# Side-chain choices in a minibinder against a fasciclin domain

The starting design was a helical minibinder of 70 residues, modelled with its first and third helices against a bacterial fasciclin domain-containing protein.

Target sequence: MTDIIDTTIQAGSLNTLVTAIETASLVNILKGTGPFTLFAPTDDAFGKLPKGVVNELLKDISKLKKILAYHVLTGKVMAAAITKMKTIKTVESSKIKINVPTDTKNIKVNDSIVTTFDVAADNGVIHIIDTVLTPASILL

Starting binder sequence: SEEAEEEALASLFALVLAFDDNTTVAEARAFFRRFLDELERAGMDRMARRVRAIERRFMRDFERKARRRQ

Predicted complex (target, then binder):
């Protein structure tokens, strides 16, 4: 009964991401029919960035939009599908790399660990991650 | 078809990503109008209705933010 934006807000630990999405004016597209897949960095994940980087990012809307789009897939891509892939193309157009360790724990998207898979939303699915994803064209 | 709708969704995302601080309200409305015209011409009426709903919410927020920059 809730879209991925409402679900992200309700998680309580994804507040920086919500602020970023609002600042980039992406709320209304992500509340649309979808389906979307969102890799959602936690507030702690944003905290791993160097001091001041989040604030600078919020002021550079073009860069912010590219970074956020790198966290979004079109389609509902569940954990079962992710584990069978080597790369996935994002809305930003560049790919993320999938690493499935032999013990099947700490599955990674790029260098980020997925801490919670398959958080359901009416218009897609959320996977919670422990670091911010950055496309190769952007240095944070 | 489901594939066509996913492509339209990716195209809508690309459209919104191209907007910046220099994009005027009139330009944003024109981009949505052209996008909607293409969907309607392709016979994608259900997707066009969905995009029109997104446009209304997006433009309300976009216009509000544009006024605050004045």
């Amino acid at each position: 009964m809730t879209d991925i934006i409402d679900t992200t807000i309700q998680a309580g630990s994804l507040n920086t991401l919500v602020t970023a999405i609002e600042t980039a004016s992406l709320v209304n597209i992500l509340k649309g029919t979808g389906p979307f897949t969102l890799f959602a960095p936690t507030d702690d994940a944003f905290g791993k960035l160097p001091k001041g980087v989040v604030n600078e990012l919020l002021k550079d809307i073009s860069k912010l939009k590219k970074i956020l789009a790198y966290h979004v897939l079109t389609g509902k891509v569940m954990a079962a599908a992710i584990t069978k892939m080597k790369t996935i193309k994002t809305v930003e157009s560049s790919k993320i790399k999938i690493n499935v360790p032999t013990d099947t724990k700490n599955i990674k998207v790029n260098d980020s660990i997925v801490t919670t898979f398959d958080v359901a939303a009416d218009n897609g699915v959320i996977h919670i991650i422990d670091t911010v994803l950055t496309p190769a064209s952007i240095l944070l | 078809s489901e594939e066509a709708e996913e492509e339209a969704l990716a195209s809508l995302f690309a459209l919104v990503l191209a907007f910046d601080d220099n994009t005027t309200v009139a330009e944003a409305r024109a981009f949505f109008r052209r996008f909607l015209d293409e969907l309607e011409r392709a016979g994608m009426d259900r997707m066009a209705r969905r995009v029109r709903a997104i446009e209304r919410r997006f433009m309300r927020d976009f216009e509000r933010k544009a006024r605050r920059r004045q």

The structures and binding effects described here, however plausible, were computed rather than measured.

On binder helix 1, Leu9 lay against target Gly34, Phe36 and Thr74, while Phe13 met target Ile29, Leu30, Phe36, Val72 and Val91. Leu12 touched target Ile29, and Leu17 reached target Lys65 and Ala69. On helix 3, Arg50, Ile54 and Arg57 faced target Thr33, Gly32 and Asn28, respectively.

Each step was compared with the baseline, the best design up to that point. Residues belong to the binder unless marked as the target's.

## Step 1: Position 13

Mutating phenylalanine 13 to aspartate had a strongly unfavorable predicted effect on binding. The helix 1 ring had occupied a hydrophobic patch around target Phe36, and the variant could not be placed reliably. Burying a short, charged side chain there was probably too costly. Phe13 stayed.

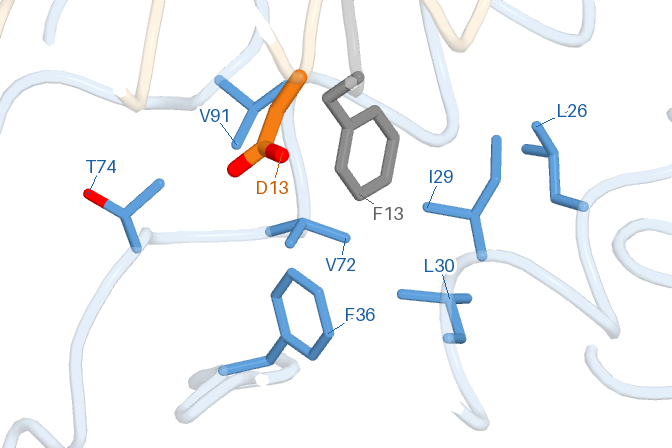
Phenylalanine 13 (gray) to aspartate (orange), with target residues including Ile29, Phe36 and Val91 in blue. In every panel, a dashed line is a polar contact in that particular model; the text follows the consensus of the predictions, so the two can differ.

## Step 2: Position 54

Carrying isoleucine 54 to phenylalanine, the binder was greatly improved in predicted binding. Isoleucine had touched only target Gly32, whereas the ring rested on target Asn28 and Ile29, plausibly giving helix 3 a share of the hydrophobic patch. Leu17 also gained target Leu26, although some contacts lapsed, including that of Arg57 with target Asn28. This variant became the baseline.

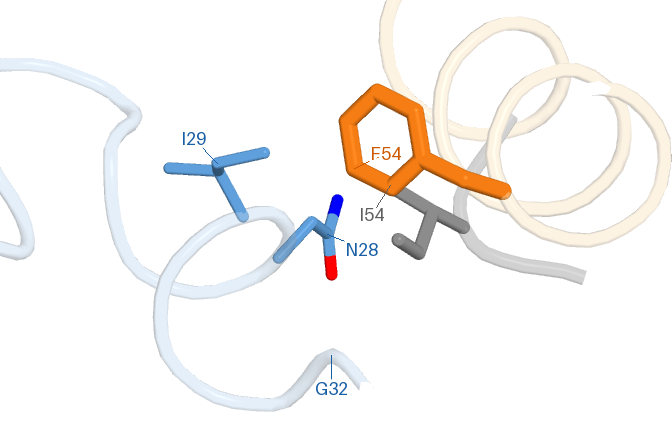
Isoleucine 54 to phenylalanine, beside target Asn28, Ile29 and Gly32.

## Step 3: Positions 6 and 14

The binder was modified through glutamate 6 to leucine and alanine 14 to arginine, and its predicted affinity rose sharply. Where glutamate had met only target Gly75, Leu6 added target Pro35 and Thr74, with a backbone hydrogen bond to the latter. Alanine had lacked a steady partner, but Arg14 hydrogen-bonded to target Ser93 and the backbone of target Val91, despite the like charge of target Lys89 nearby.

Either mutation could have helped by widening the footprint of helix 1, and both were carried forward.

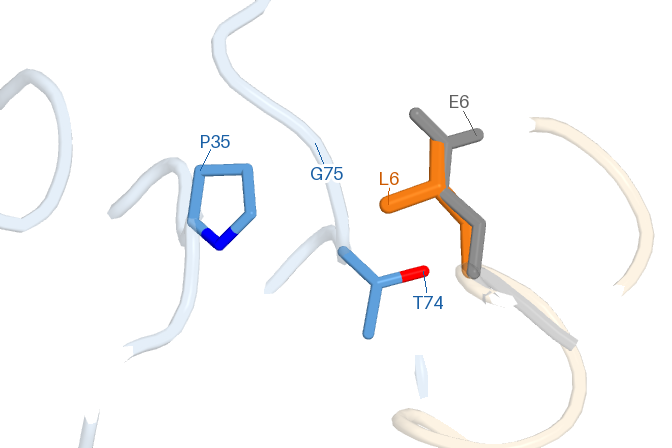
Glutamate 6 to leucine, beside target Pro35, Thr74 and Gly75.

## Step 4: Position 13

The phenylalanine 13 to glycine variant was predicted to associate far less readily than the baseline, and no dependable binding mode emerged. Glycine offered nothing to fill the hydrophobic patch and may also have loosened the helix. It was discarded.

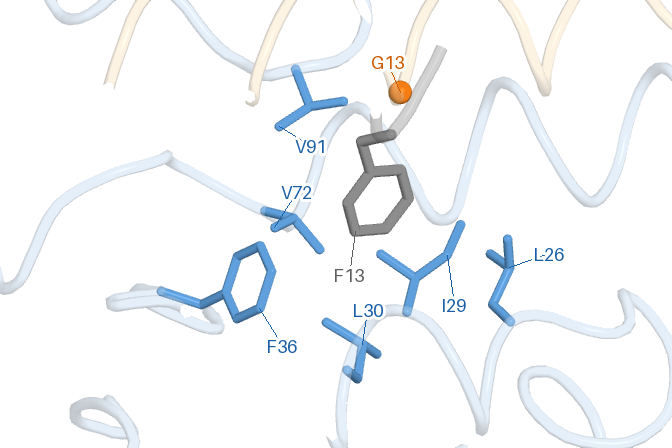
Phenylalanine 13 to glycine, among target Leu26, Ile29, Leu30, Phe36, Val72 and Val91.

## Step 5: Positions 14 and 54

Following arginine 14 to tyrosine and phenylalanine 54 to tyrosine, the binder was expected to bind much more weakly. Tyr14 hydrogen-bonded along the target backbone from Val91 to Ser93, and Tyr54 kept target Asn28 and Ile29. Leu17 lost a backbone hydrogen bond to target Lys65, but the contacts did not readily explain so large a decline. Neither mutation was kept.

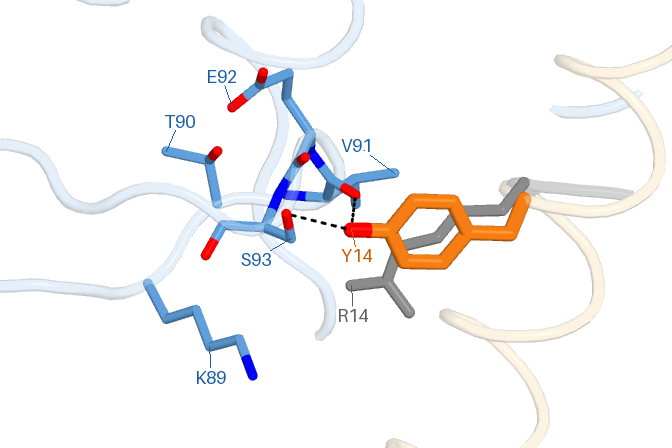
Arginine 14 to tyrosine, along target Lys89 through Ser93.

## Step 6: Positions 6 and 17

Combining leucine 6 to histidine with leucine 17 to phenylalanine was highly unfavorable for predicted binding. The leucines had held opposite ends of helix 1 against target Pro35 and Leu26, respectively, and the variant found no convincing position. Added polarity at the first site or bulk at the second could have been responsible. Both leucines remained.

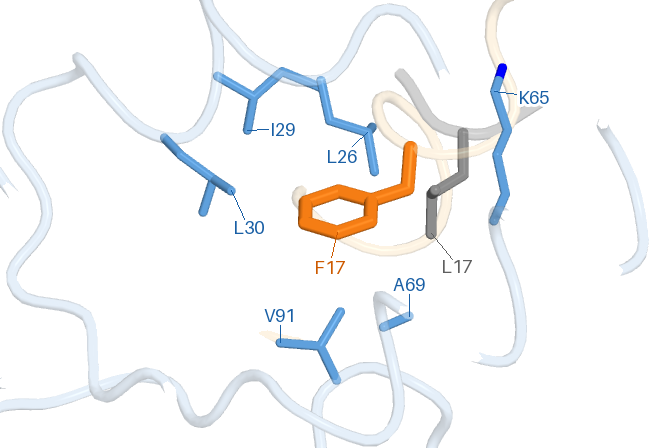
Leucine 17 to phenylalanine, near target Leu26, Lys65 and Ala69.

## Step 7: Position 13

With phenylalanine 13 to histidine, the binder was severely impaired in modelled binding, and its placement became uncertain. Histidine is aromatic but smaller and more polar, which suggested that the patch around target Phe36 needed a hydrophobic ring. The baseline stood.

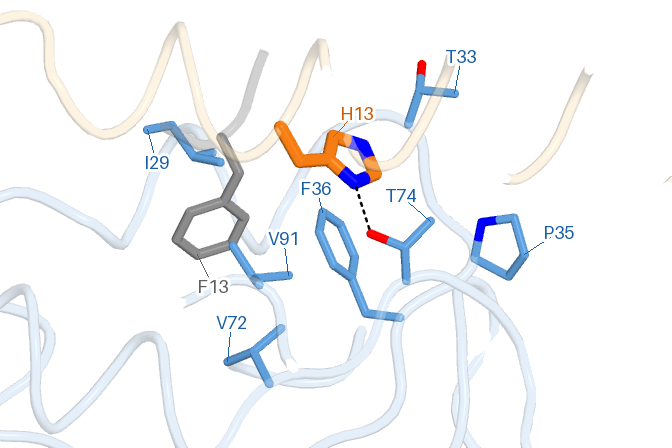
Phenylalanine 13 to histidine, near target Ile29, Phe36, Val72 and Val91.

## Step 8: Positions 19 and 57

Through phenylalanine 19 to leucine and arginine 57 to glutamine, the binder's computed affinity rose. Loop residue 19 kept its backbone hydrogen bond to target Lys65. Arg57 had only grazed target Asn28 and Gly32, and Gln57 made no lasting contact. Leu9 gained target Pro35, but neither mutated site offered a clear explanation. Both mutations entered the baseline.

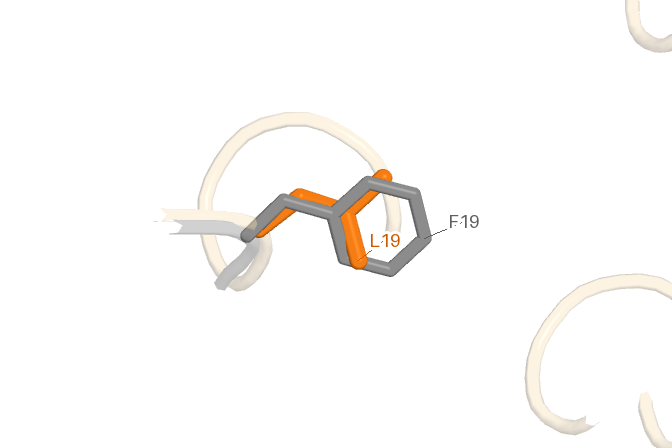
Phenylalanine 19 to leucine, with no target residue close enough to be drawn.

## Step 9: Positions 13 and 14

The variant bearing phenylalanine 13 to tryptophan and arginine 14 to tryptophan was predicted to associate much less readily. Trp13 touched the same target residues as phenylalanine, while Trp14 lacked arginine's hydrogen bond to target Ser93. Leu6 lost its hydrogen bond to target Thr74, and Leu9 left target Pro35, suggesting that the bulkier rings had shifted helix 1. The pair was dropped.

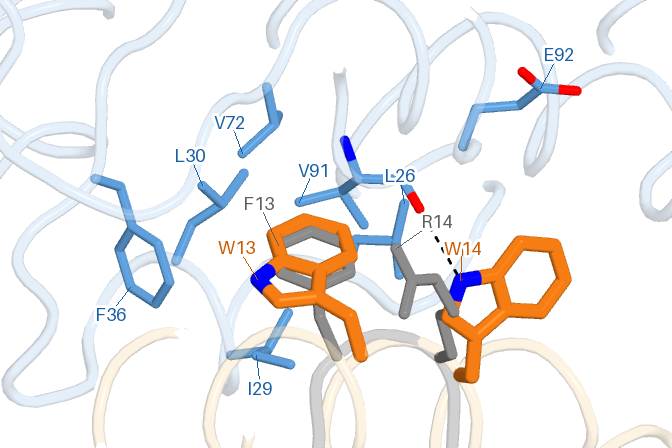
Phenylalanine 13 and arginine 14 to tryptophan, near target Phe36, Val91 and Glu92.

## Step 10: Positions 13 and 58

After phenylalanine 13 to glutamate and phenylalanine 58 to asparagine, predicted binding was far weaker, with no trustworthy bound arrangement. Phe58 on helix 3 had merely brushed target Asn28, so charge in the hydrophobic patch was the likelier cause, although the effects were not separated. Both phenylalanines stayed.

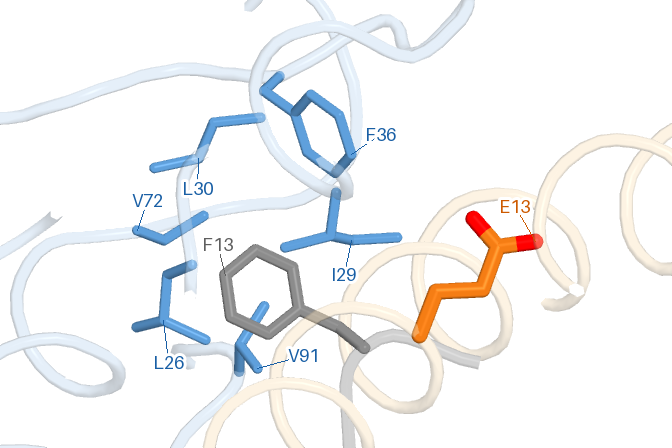
Phenylalanine 13 to glutamate, overlaid on the baseline pose near target Leu30, Phe36 and Val72.

## Step 11: Position 7

The predicted effect of glutamate 7 to tyrosine was essentially neutral. Neither side chain engaged the target steadily from this helix 1 position. Arg14 no longer sat close to target Lys89, with no evident benefit, and the baseline was retained.

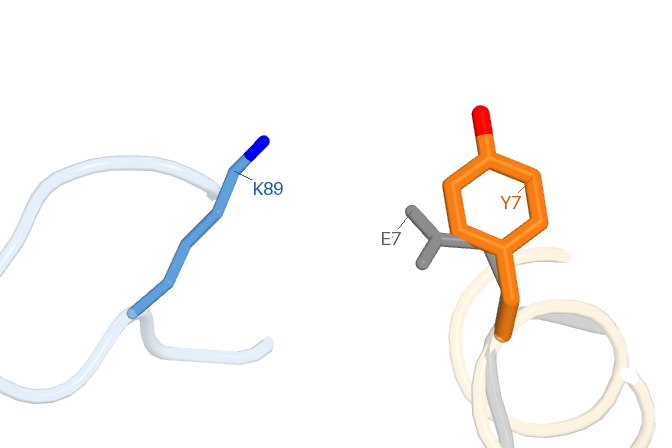
Glutamate 7 to tyrosine, with target Lys89.

## Step 12: Positions 13 and 50

Carrying phenylalanine 13 to arginine and arginine 50 to valine, the binder was greatly impaired in predicted binding and lacked a credible placement. The pair put charge at the hydrophobic patch and removed a helix 3 side chain that had lain on target Thr33 and bonded to the backbone of target Gly34. Either could have hurt, and neither was kept.

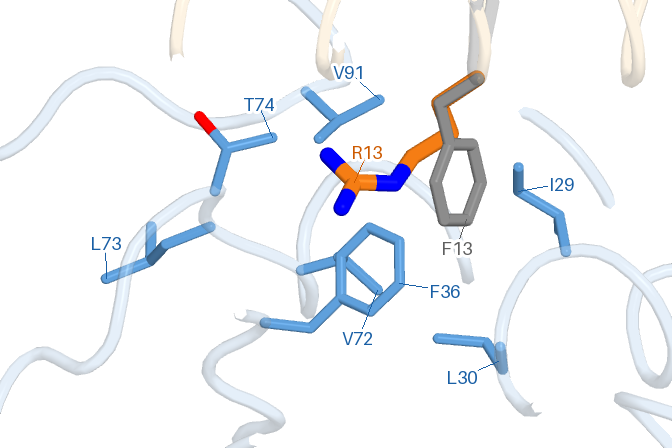
Phenylalanine 13 to arginine, overlaid on the baseline pose near target Phe36, Val72 and Thr74.

## Step 13: Positions 19 and 50

The binder was altered by leucine 19 to lysine and arginine 50 to proline, and its expected affinity fell steeply. No reliable complex resulted. Lys19 may have been repelled by target Lys65, while proline could not replace arginine's hydrogen bond to target Gly34 and may have distorted helix 3. The baseline stood.

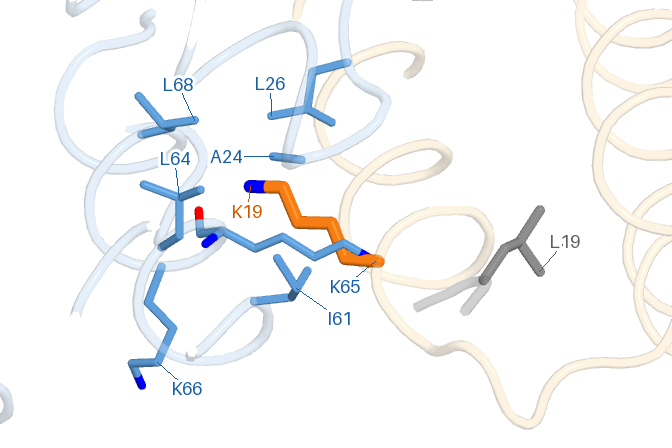
Leucine 19 to lysine, overlaid on the baseline pose near target Leu26, Leu64 and Lys65.

## Step 14: Positions 9 and 20

The variant with leucine 9 to glycine and aspartate 20 to threonine was computed to associate less readily. Leu9 had covered target Gly34, Pro35, Phe36 and Thr74, whereas glycine scarcely reached the last of these. Loop residue 20 only skimmed target Lys65 in either form, so lost packing seemed the likelier cause. The pair was set aside.

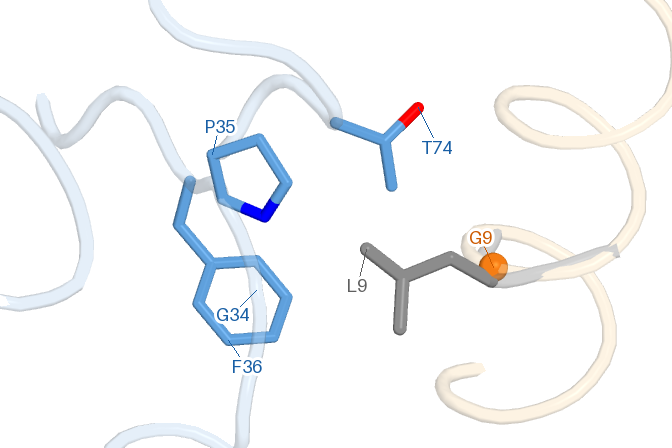
Leucine 9 to glycine, beside target Gly34, Pro35, Phe36 and Thr74.

## Step 15: Positions 9 and 13

Following leucine 9 to glutamine and phenylalanine 13 to isoleucine, the binder was predicted to bind far more weakly. Polar Gln9 gave up target Pro35 and Phe36. Ile13 lost target Leu26, Leu30 and Val72, apparently being too small to span the patch despite its hydrophobicity. Neither was adopted.

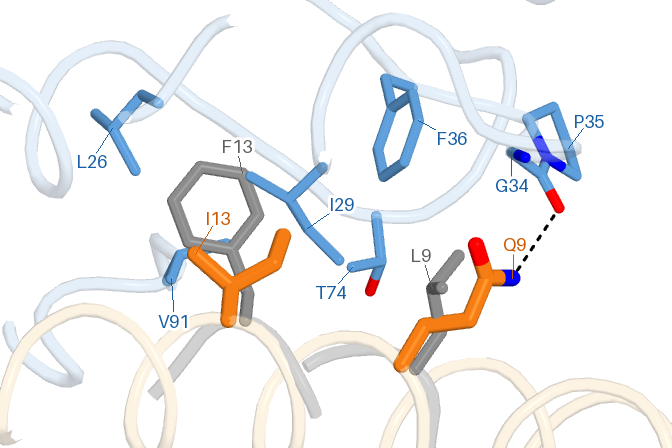
Leucine 9 to glutamine and phenylalanine 13 to isoleucine, near target Ile29, Phe36 and Thr74.

## Step 16: Position 9

On its own, leucine 9 to glycine was unfavorable for modelled binding. Packing against target Gly34, Pro35 and Phe36 again vanished, showing that a decline did not require the mutation at position 20. Glycine's flexibility may have added to the cost. Leu9 was retained.

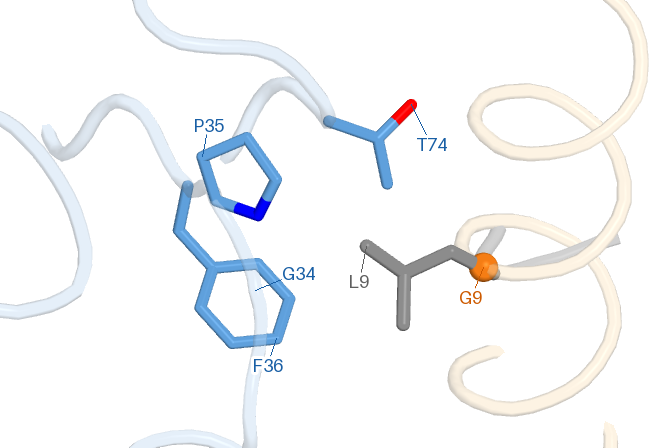
Leucine 9 to glycine, facing target Gly34, Pro35, Phe36 and Thr74.

## Step 17: Position 19

With leucine 19 to isoleucine, the binder was practically unchanged in predicted binding. Both residues made the backbone hydrogen bond to target Lys65, which presumably depended little on side-chain branching. Leu19 stayed.

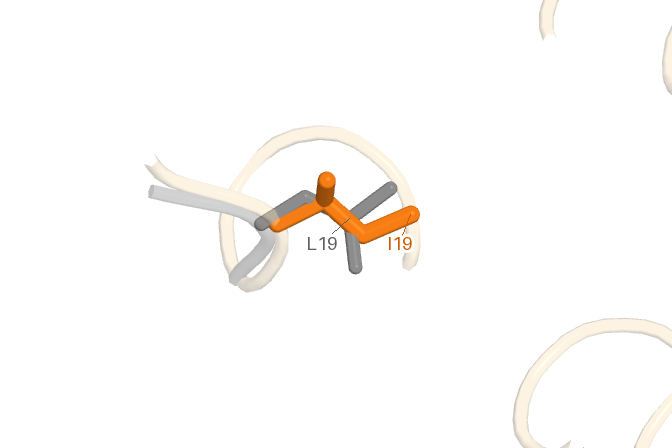
Leucine 19 to isoleucine, with no target residue near enough to appear.

## Step 18: Positions 16 and 54

Through valine 16 to threonine and phenylalanine 54 to methionine, predicted affinity fell sharply. On helix 1, the more polar Thr16 lost valine's contact with target Ile29. Flexible Met54 kept that target residue but lost target Asn28. Packing from both helices had apparently suffered, and the pair was rejected.

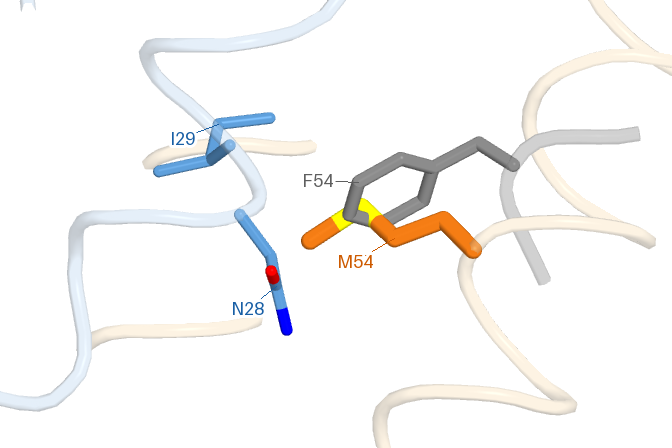
Phenylalanine 54 to methionine, beside target Asn28 and Ile29.

## Step 19: Positions 9 and 61

The variant combining leucine 9 to phenylalanine and aspartate 61 to leucine was expected to associate far less readily. Although larger, Phe9 lost target Pro35 and Phe36, suggesting a poor fit. On helix 3, Leu61 could not reproduce aspartate's hydrogen bond to target Asn28. Either loss may have mattered, and the baseline was kept.

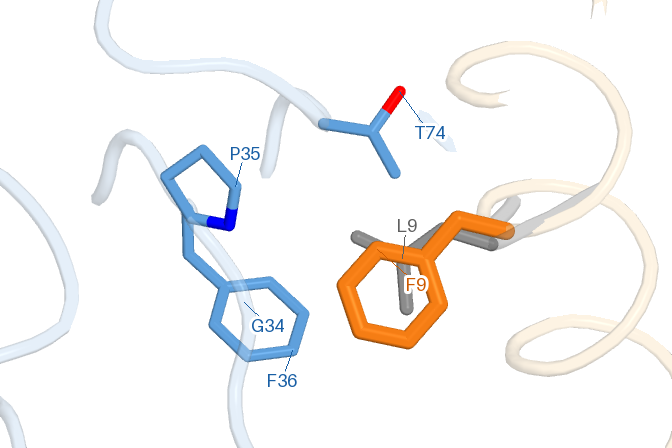
Leucine 9 to phenylalanine, beside target Gly34, Pro35, Phe36 and Thr74.

## What the target favors in a binder

The best design was the variant from step 8, with far stronger predicted binding than the start. It carried Leu6, Arg14, Leu19, Phe54 and Gln57.

Final binder sequence: SEEAELEALASLFRLVLALDDNTTVAEARAFFRRFLDELERAGMDRMARRVRAFERQFMRDFERKARRRQ

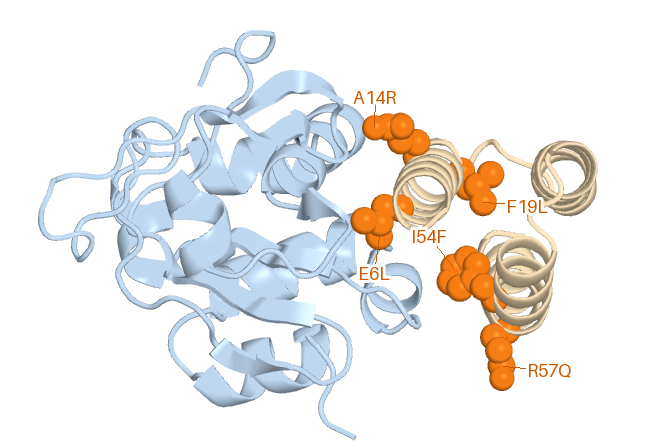
The final complex, with the target pale blue, the binder pale orange and side chains that differ from the start as orange spheres.

The predictions favored a hydrophobic face on helix 1, centered on phenylalanine at position 13 against target Leu26, Ile29, Leu30, Phe36, Val72 and Val91. They also favored leucine at position 9, over target Pro35 and Phe36, and phenylalanine at position 54, against target Asn28 and Ile29. Single mutations supported each of these choices.

Leu12, Val16 and Leu17 completed the nonpolar face, while Arg50 and Asp61 supplied hydrogen bonds at its edge. Nonpolar Leu6 and hydrogen-bonding Arg14 were favored as a pair. Position 19 made contact through its backbone and accepted leucine or isoleucine.

The predictions argued against charged, polar or missing side chains at position 13, and against glycine at position 9. Variants with larger aromatic residues at positions 9, 13, 14 or 17 also fared poorly, though always with a second mutation present, which suggested that a close fit mattered more than added bulk.